# Recognition of a bacterial DNA repair methyltransferase by a helical minibinder

A protein surface that mixes exposed hydrocarbon with charged and hydrogen-bonding groups poses a problem of balance: a partner must cover the nonpolar atoms without stripping water from polar ones it cannot satisfy. The site considered here, formed by helices and loops of a bacterial methylated-DNA--[protein]-cysteine S-methyltransferase, is such a surface.

Target sequence: MKKPLHDSTIRILAAIKAVPRGRVSCYRDIAFAAGMPNGARQVARILHSMSEGEKLPWHRIIRADGHIALPEGGGREIQISLLRAEGVKVSKAGVVDLGRYGTGASGQKAT

Starting binder, 88 residues: MSALERFRVKLVARRRLVKELLERDLSDADREVAENFRNFVRNALKRVDRLGAEGRPLTDAEKKFIETANLMASFIDDHREEALARLQ

Predicted complex (target, then binder):
Amino acid sequence: MKKPLHDSTIRILAAIKAVPRGRVSCYRDIAFAAGMPNGARQVARILHSMSEGEKLPWHRIIRADGHIALPEGGGREIQISLLRAEGVKVSKAGVVDLGRYGTGASGQKAT
Amino acid sequence: MSALERFRVKLVARRRLVKELLERDLSDADREVAENFRNFVRNALKRVDRLGAEGRPLTDAEKKFIETANLMASFIDDHREEALARLQ
Repeated sequence: MKKPLHDSTIRILAAIKAVPRGRVSCYRDIAFAAGMPNGARQVARILHSMSEGEKLPWHRIIRADGHIALPEGGGREIQISLLRAEGVKVSKAGVVDLGRYGTGASGQKAT
Repeated sequence: MSALERFRVKLVARRRLVKELLERDLSDADREVAENFRNFVRNALKRVDRLGAEGRPLTDAEKKFIETANLMASFIDDHREEALARLQ
């Protein structure tokens, strides 16, 4: 009877869903929260494959350096406008201040 | 119906939803999001129609494009709900 998602997938989904409106996280921090410190690529894979079925706030997940990862014409403009609509400042270069808008607000990634 | 044809149906439905949303008196922020969704859906439909007309197996890059566009289409519904709620 068991048709499970892997435990790591469940934890990744939960970590993504926990990012509130007006805040962001990064692939690395989501992976770390899920117990997979080297799992950033798996986070990206899950966002692409499961966001439709799970209605994930994928727009709130960006690169650890604060850049929007999606390319121009491939969703970058949408992600930027979604973040801005939530009150997140995004520079012209596509950069978000993770110290200000990151989950946990500690600014840990700034260093 | 093929995966490409099913995806086209999804895009056409979202094009209509975004068009109707843009007819409302949205905030500047919600309008910018909706306009970006409209532009993306329009360009995705052009690409889907081109791919369908070519009739060949999709490349890995084309499959990734479809995955990204499917993701964008799924978020249009949420934006529509939120934007309309802000009008009430």

All structures and binding effects described here are computed, and only experiment could confirm them. Each design is made from the incumbent, the best design so far, and compared with it. Mutations always belong to the binder, which meets the target through its second and third helices.

Design 1. Phe37Tyr + Phe40Tyr + Glu82Val alters two second-helix rings that rest on target Ile78, the latter also on Gly74, and a third-helix glutamate that grazes target Arg21. Predicted affinity is far lower. No reliable binding geometry emerges. Burying new hydroxyls may be costly, but the three effects cannot be separated.

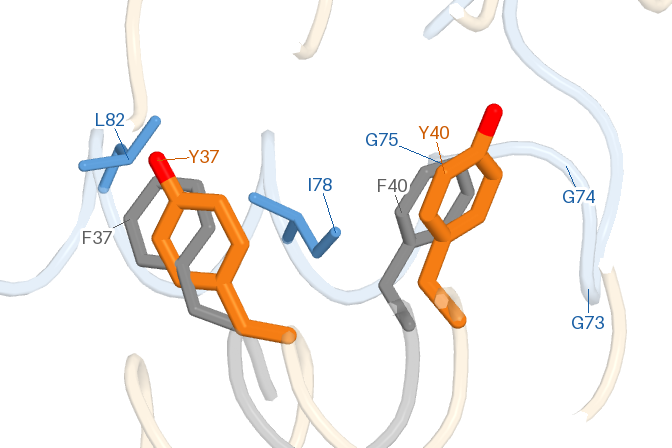
Phe40Tyr and Phe37Tyr near target Gly74, Ile78 and Leu82, with old side chains gray, new ones orange and target residues blue. Throughout, dashed lines are the polar contacts of just the one model drawn; the text counts only contacts that most of the models share.

Design 2. Ser74Tyr enlarges a third-helix residue that lies against target Glu52. The mutation is computed to be unfavorable. The tyrosine touches target Glu52 and Lys55, flexible charged side chains that probably give a ring little shelter.

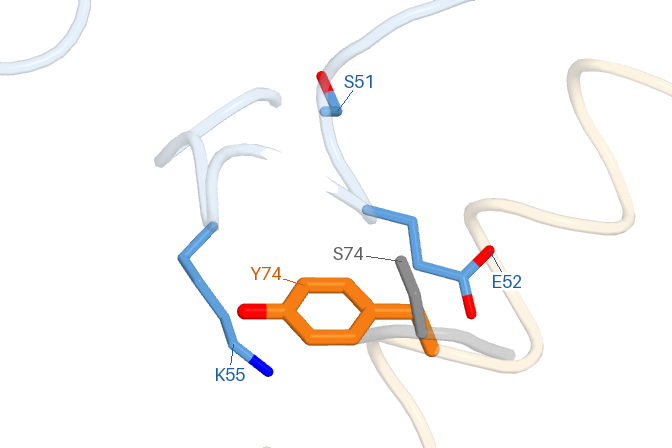
Ser74Tyr beside target Ser51, Glu52 and Lys55.

Design 3. Phe37Leu exchanges the ring on target Ile78 for a smaller, branched side chain. The design is expected to be a weaker binder. Leucine still reaches Ile78, so the loss may lie in how well the two shapes match.

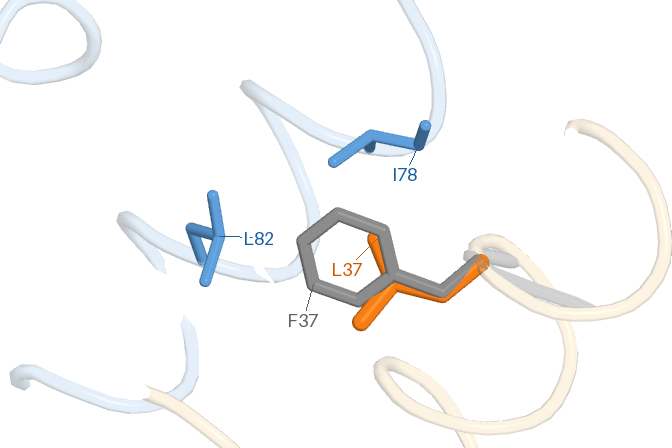
Phe37Leu with target Ile78 and Leu82.

Design 4. Lys64Leu removes a third-helix charge that only brushes target His48. Predicted affinity is essentially unchanged, and the mutation is not kept. The leucine makes no lasting contact, although binder Leu71 now meets His48. Position 64 appears peripheral.

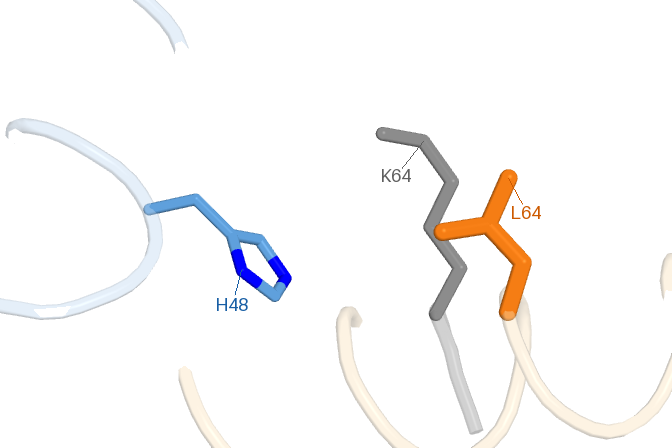
Lys64Leu near target His48.

Design 5. Asn36Trp replaces a second-helix amide that lies against target Glu77 and Ile78 and hydrogen-bonds to Ser81 and the Glu77 backbone. The change is computed to be strongly unfavorable. The complex has no well-defined arrangement, plausibly because a bulky indole can neither fit the space nor reproduce both bonds.

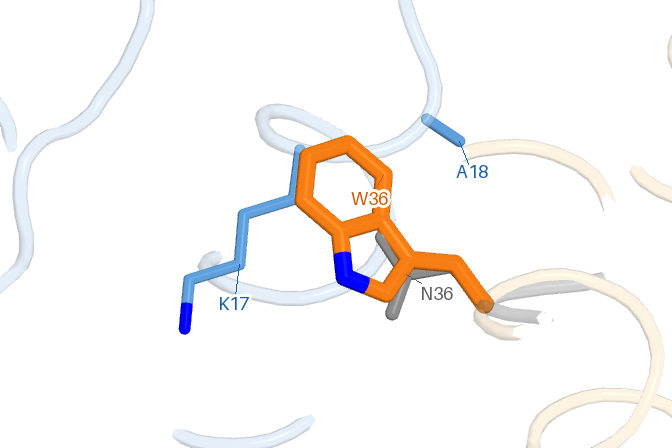
Asn36Trp near target Lys17 and Ala18, with the incumbent overlaid on this design's pose.

Design 6. Phe75Glu + Glu82Gln + Arg86Ile changes the third helix, where Phe75 grazes target Trp58, Glu82 grazes target Arg21, and Arg86 sits near that same positive charge. A much weaker binder is expected. No dependable pose is found. A carboxylate beside Trp58 may cost more than relieving the arginine repulsion returns, though neither effect is isolated.

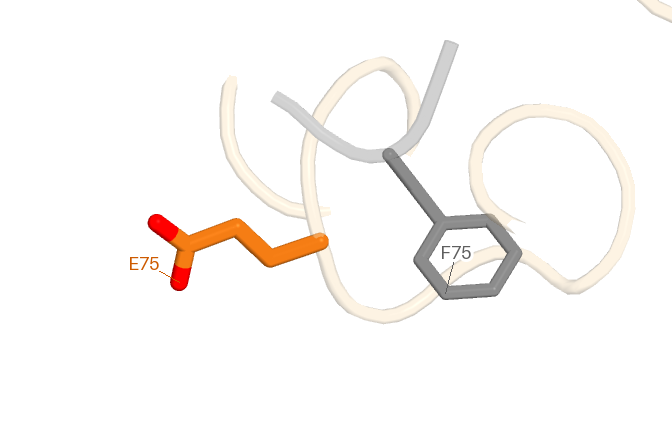
Phe75Glu, with the incumbent overlaid on this design's pose and no target residue close enough to draw.

Design 7. Asn36Val + Phe40Leu + Lys64Leu replaces the amide bonded to target Glu77 and Ser81, the ring over Gly74 and Ile78, and the lysine near His48. Predicted affinity is much lower. The binder cannot be placed with confidence. Since Lys64Leu alone is neutral, suspicion falls on the lost hydrogen bonds, the lost ring, or both.

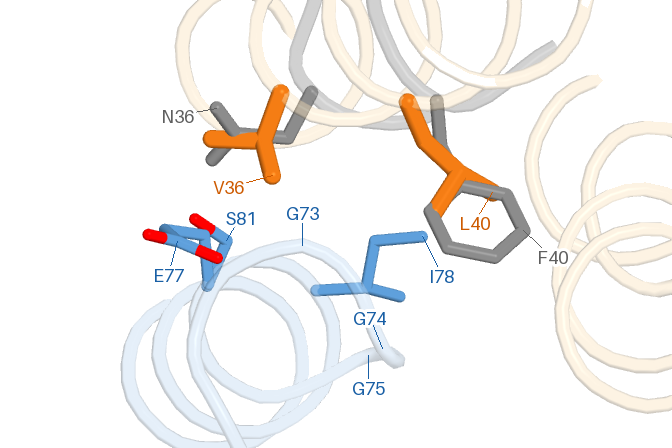
Asn36Val and Phe40Leu with target Gly74, Glu77, Ile78 and Ser81.

Design 8. Phe37Met + Phe40Tyr + Phe75Ala changes both rings on target Ile78 and the one skimming Trp58. The combination is computed to be favorable and becomes the incumbent. Met37 keeps the Ile78 contact, Tyr40 covers target Gly75 as well as Gly74 and Ile78, and Ala75 remains at the edge of Trp58. Glycines expose flat backbone that suits a ring, but Tyr40 also occurs in design 1, so its neighbors probably matter and no single mutation can take the credit.

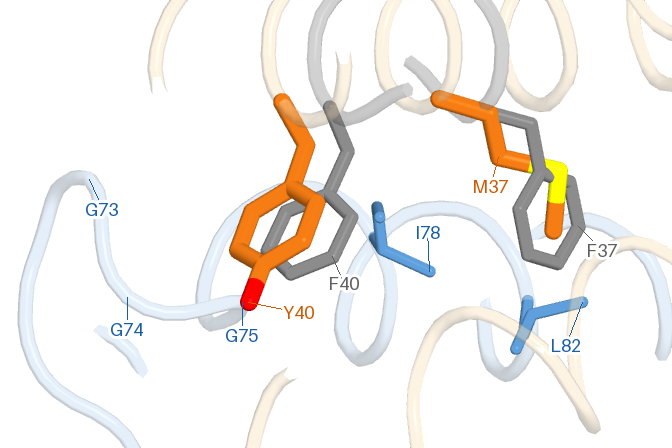
Phe40Tyr and Phe37Met with target Gly74, Gly75, Ile78 and Leu82.

Design 9. Asn36Arg + Glu67His + Leu71Tyr alters the amide bonded to target Glu77 and Ser81, along with third-helix residues on target His48 and Trp58, respectively. This is expected to be a far weaker binder. His67 gains a hydrogen bond to His48, but Arg36 retains only the Ile78 contact, Tyr71 leaves Trp58, and binder Asp78 loses its salt bridge to target Lys55. One new bond apparently cannot repay these losses.

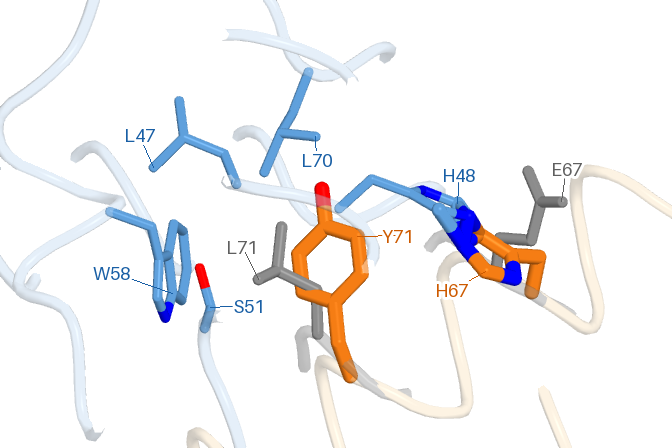
Leu71Tyr and Glu67His with target His48, Trp58 and Leu70.

Design 10. Val33Ile + Ser74Gly + His79Phe changes a second-helix valine on target Ser81 and Leu82, the serine on Glu52, and a histidine just reaching Leu82. Predicted affinity is lower. Ile33 keeps only Ser81, the new glycine scarcely reaches Glu52, and Phe79 finds no steady partner, suggesting a generally thinner interface.

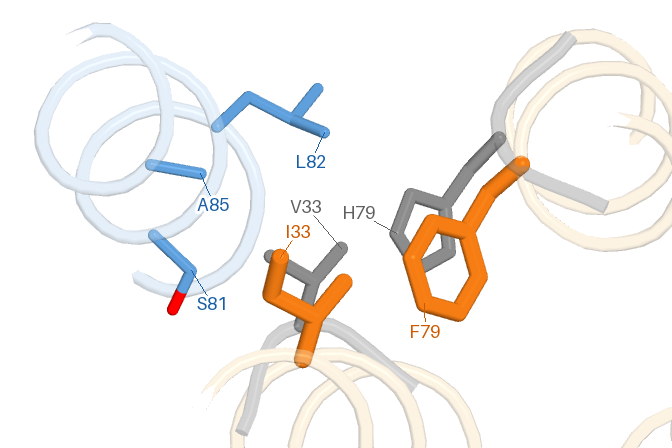
Val33Ile and His79Phe with target Ser81, Leu82 and Ala85.

Design 11. Gly52Ile adds a side chain at a second-helix position with no persistent target contact. Predicted affinity is higher, and the mutation is carried forward. The isoleucine also stays clear of the target, so contacts do not explain the gain. Replacing a flexible glycine may steady the helix.

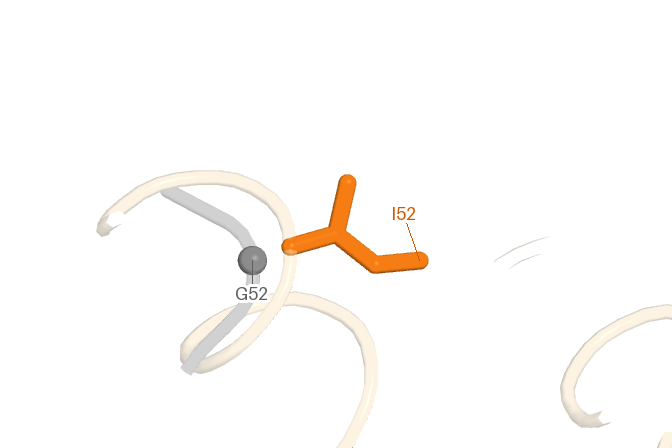
Gly52Ile, with no target residue close enough to draw.

Design 12. Ser74Tyr again replaces the serine on target Glu52, now in a binder carrying Met37, Tyr40, Ile52 and Ala75. It is computed to be favorable and joins the incumbent. The ring lies against target Ser51, Glu52 and Trp58. Elsewhere, binder Glu67 gains contact with target His48, binder Leu71 leaves Ser51, and binder Asp77 approaches the like-charged Glu52. The contrast with design 2 may arise because the small Ala75 opens a path to Trp58, although that link is not tested alone.

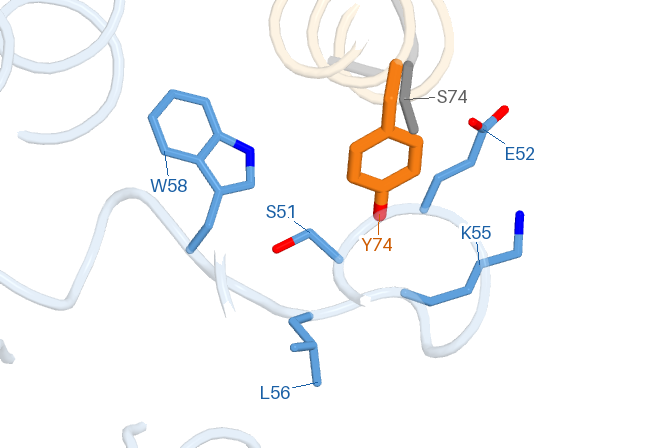
Ser74Tyr with target Ser51, Glu52, Lys55 and Trp58.

Design 13. Glu67Ser + Leu71Met + Tyr74Trp changes the glutamate on target His48, the leucine on Trp58, and the ring spanning Ser51, Glu52 and Trp58. A weaker binder is expected. Ser67 hydrogen-bonds to His48 and Met71 touches Ser51 and Trp58, but Trp74 meets only target Glu52 and Lys55. That placement echoes design 2 and may contribute to the loss.

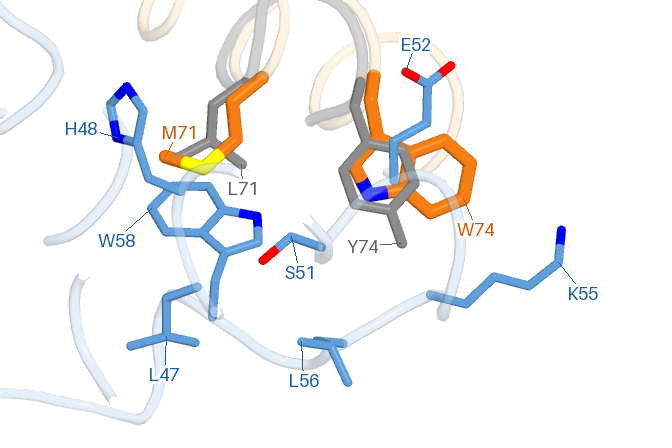
Tyr74Trp and Leu71Met with target Ser51, Glu52, Lys55 and Trp58.

Design 14. Met72Glu puts a charge on a third-helix position that contacts target Trp58 and Ile78. The computed effect is strongly unfavorable. The glutamate touches target Gly75 and Ile78 but not Trp58, while binder Asn36 loses its hold on Glu77 and Ile78. The likely cause is a carboxylate deprived of water in nonpolar surroundings.

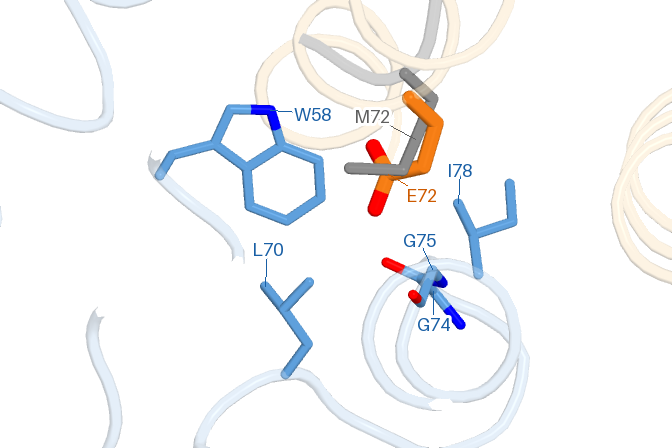
Met72Glu with target Trp58, Leu70, Gly75 and Ile78.

Design 15. Val33Ile alone adds one carbon against target Ser81 and Leu82. Predicted affinity is about the same, and valine stays. Isoleucine keeps both contacts. Binder Ala29 and Glu67 part from target Ala85 and His48, perhaps offset by binder Arg86 moving away from target Arg21.

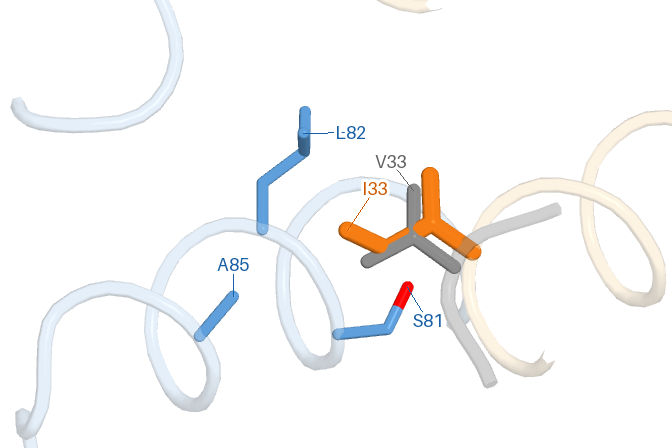
Val33Ile with target Ser81, Leu82 and Ala85.

Design 16. Val33Ile + Met37Phe + Tyr74Gly alters the valine on target Ser81 and Leu82, the methionine on Ile78, and the ring on Ser51, Glu52 and Trp58. The set is computed to be unfavorable. Positions 33 and 37 keep their partners, but the glycine only brushes Glu52. Losing the tyrosine is a plausible cause, and a restored salt bridge from binder Asp78 to target Lys55 does not compensate.

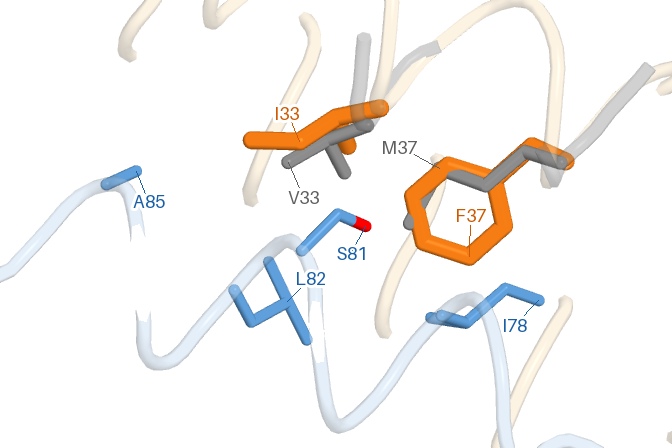
Val33Ile and Met37Phe with target Ile78, Ser81, Leu82 and Ala85.

Design 17. Lys10His + Tyr40Ile + Ala75Ile changes a first-helix lysine grazing target Glu52, the ring over target Gly74, Gly75 and Ile78, and the alanine now resting on Trp58. Predicted affinity is far lower. The binder shifts: Ile40 moves to target Ser81 and Leu82, which binder Val33 vacates, and Ile75 meets target Trp58, His59 and Leu82. Branched side chains at 40 and 75 may not fit the original arrangement.

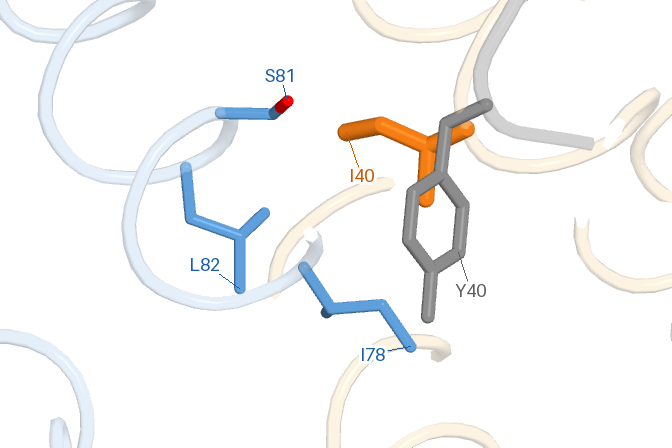
Tyr40Ile with target Ile78, Ser81 and Leu82, the incumbent being overlaid on this design's pose.

Design 18. Leu71Met alone replaces the branched side chain on target Trp58 with a linear one. The result is expected to be a weaker binder. Methionine keeps Trp58 and adds target His48, so the contacts offer no clear explanation. Its greater flexibility may make it costlier to immobilize.

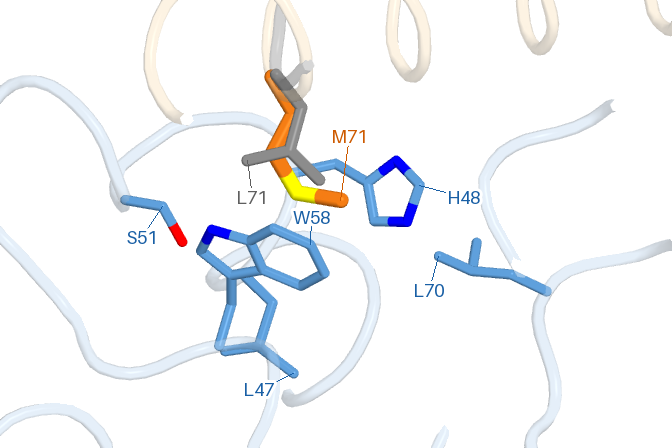
Leu71Met with target His48, Ser51 and Trp58.

Design 19. Glu32Asn shortens and neutralizes a second-helix residue lying on target Ser81. The change is computed to be roughly neutral and is not kept. Asparagine hardly reaches Ser81, and binder Glu67 leaves target His48, suggesting that neither contact contributes much.

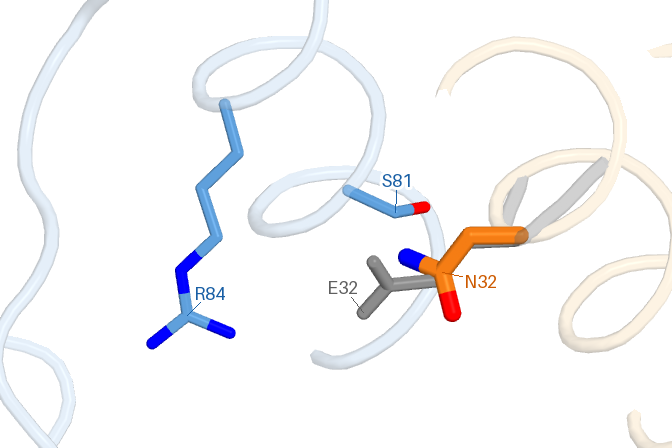
Glu32Asn with target Ser81 and Arg84.

The best design overall is design 12, which carries Phe37Met + Phe40Tyr + Gly52Ile + Ser74Tyr + Phe75Ala. Its predicted affinity is far higher than that of the starting binder, and its interface is modelled with confidence.

Final sequence: MSALERFRVKLVARRRLVKELLERDLSDADREVAENMRNYVRNALKRVDRLIAEGRPLTDAEKKFIETANLMAYAIDDHREEALARLQ

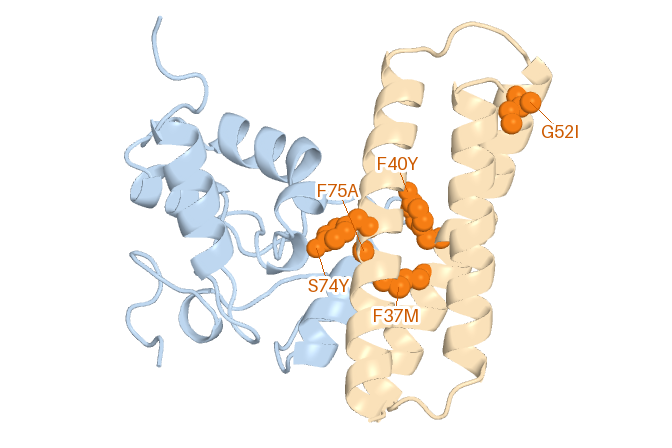
The final complex, with the target pale blue, the binder pale orange and side chains that differ from the start as orange spheres.

Against this target, the predictions favor uncharged cover over Trp58 and Ile78, with a compact polar anchor alongside. On the binder's second helix, Asn36 supplies that anchor by bonding to target Ser81 and the Glu77 backbone. Met37 on target Ile78 and Tyr40 over the glycine loop are favored as a set with a small Ala75. On the third helix, Leu71 and Met72 provide nonpolar contact with target Trp58, and Tyr74 is favored when it can also reach that ring. Away from the interface, isoleucine is preferred to glycine at binder position 52, while positions 32, 33 and 64 tolerate the single mutations tried.

The predictions disfavor replacing Asn36, placing a carboxylate at 72, and using leucine at 37 or methionine at 71. With less certainty, because the evidence comes from combined mutations, they also argue against losing the ring at 40, glycine or tryptophan at 74, and a charged or branched side chain at 75.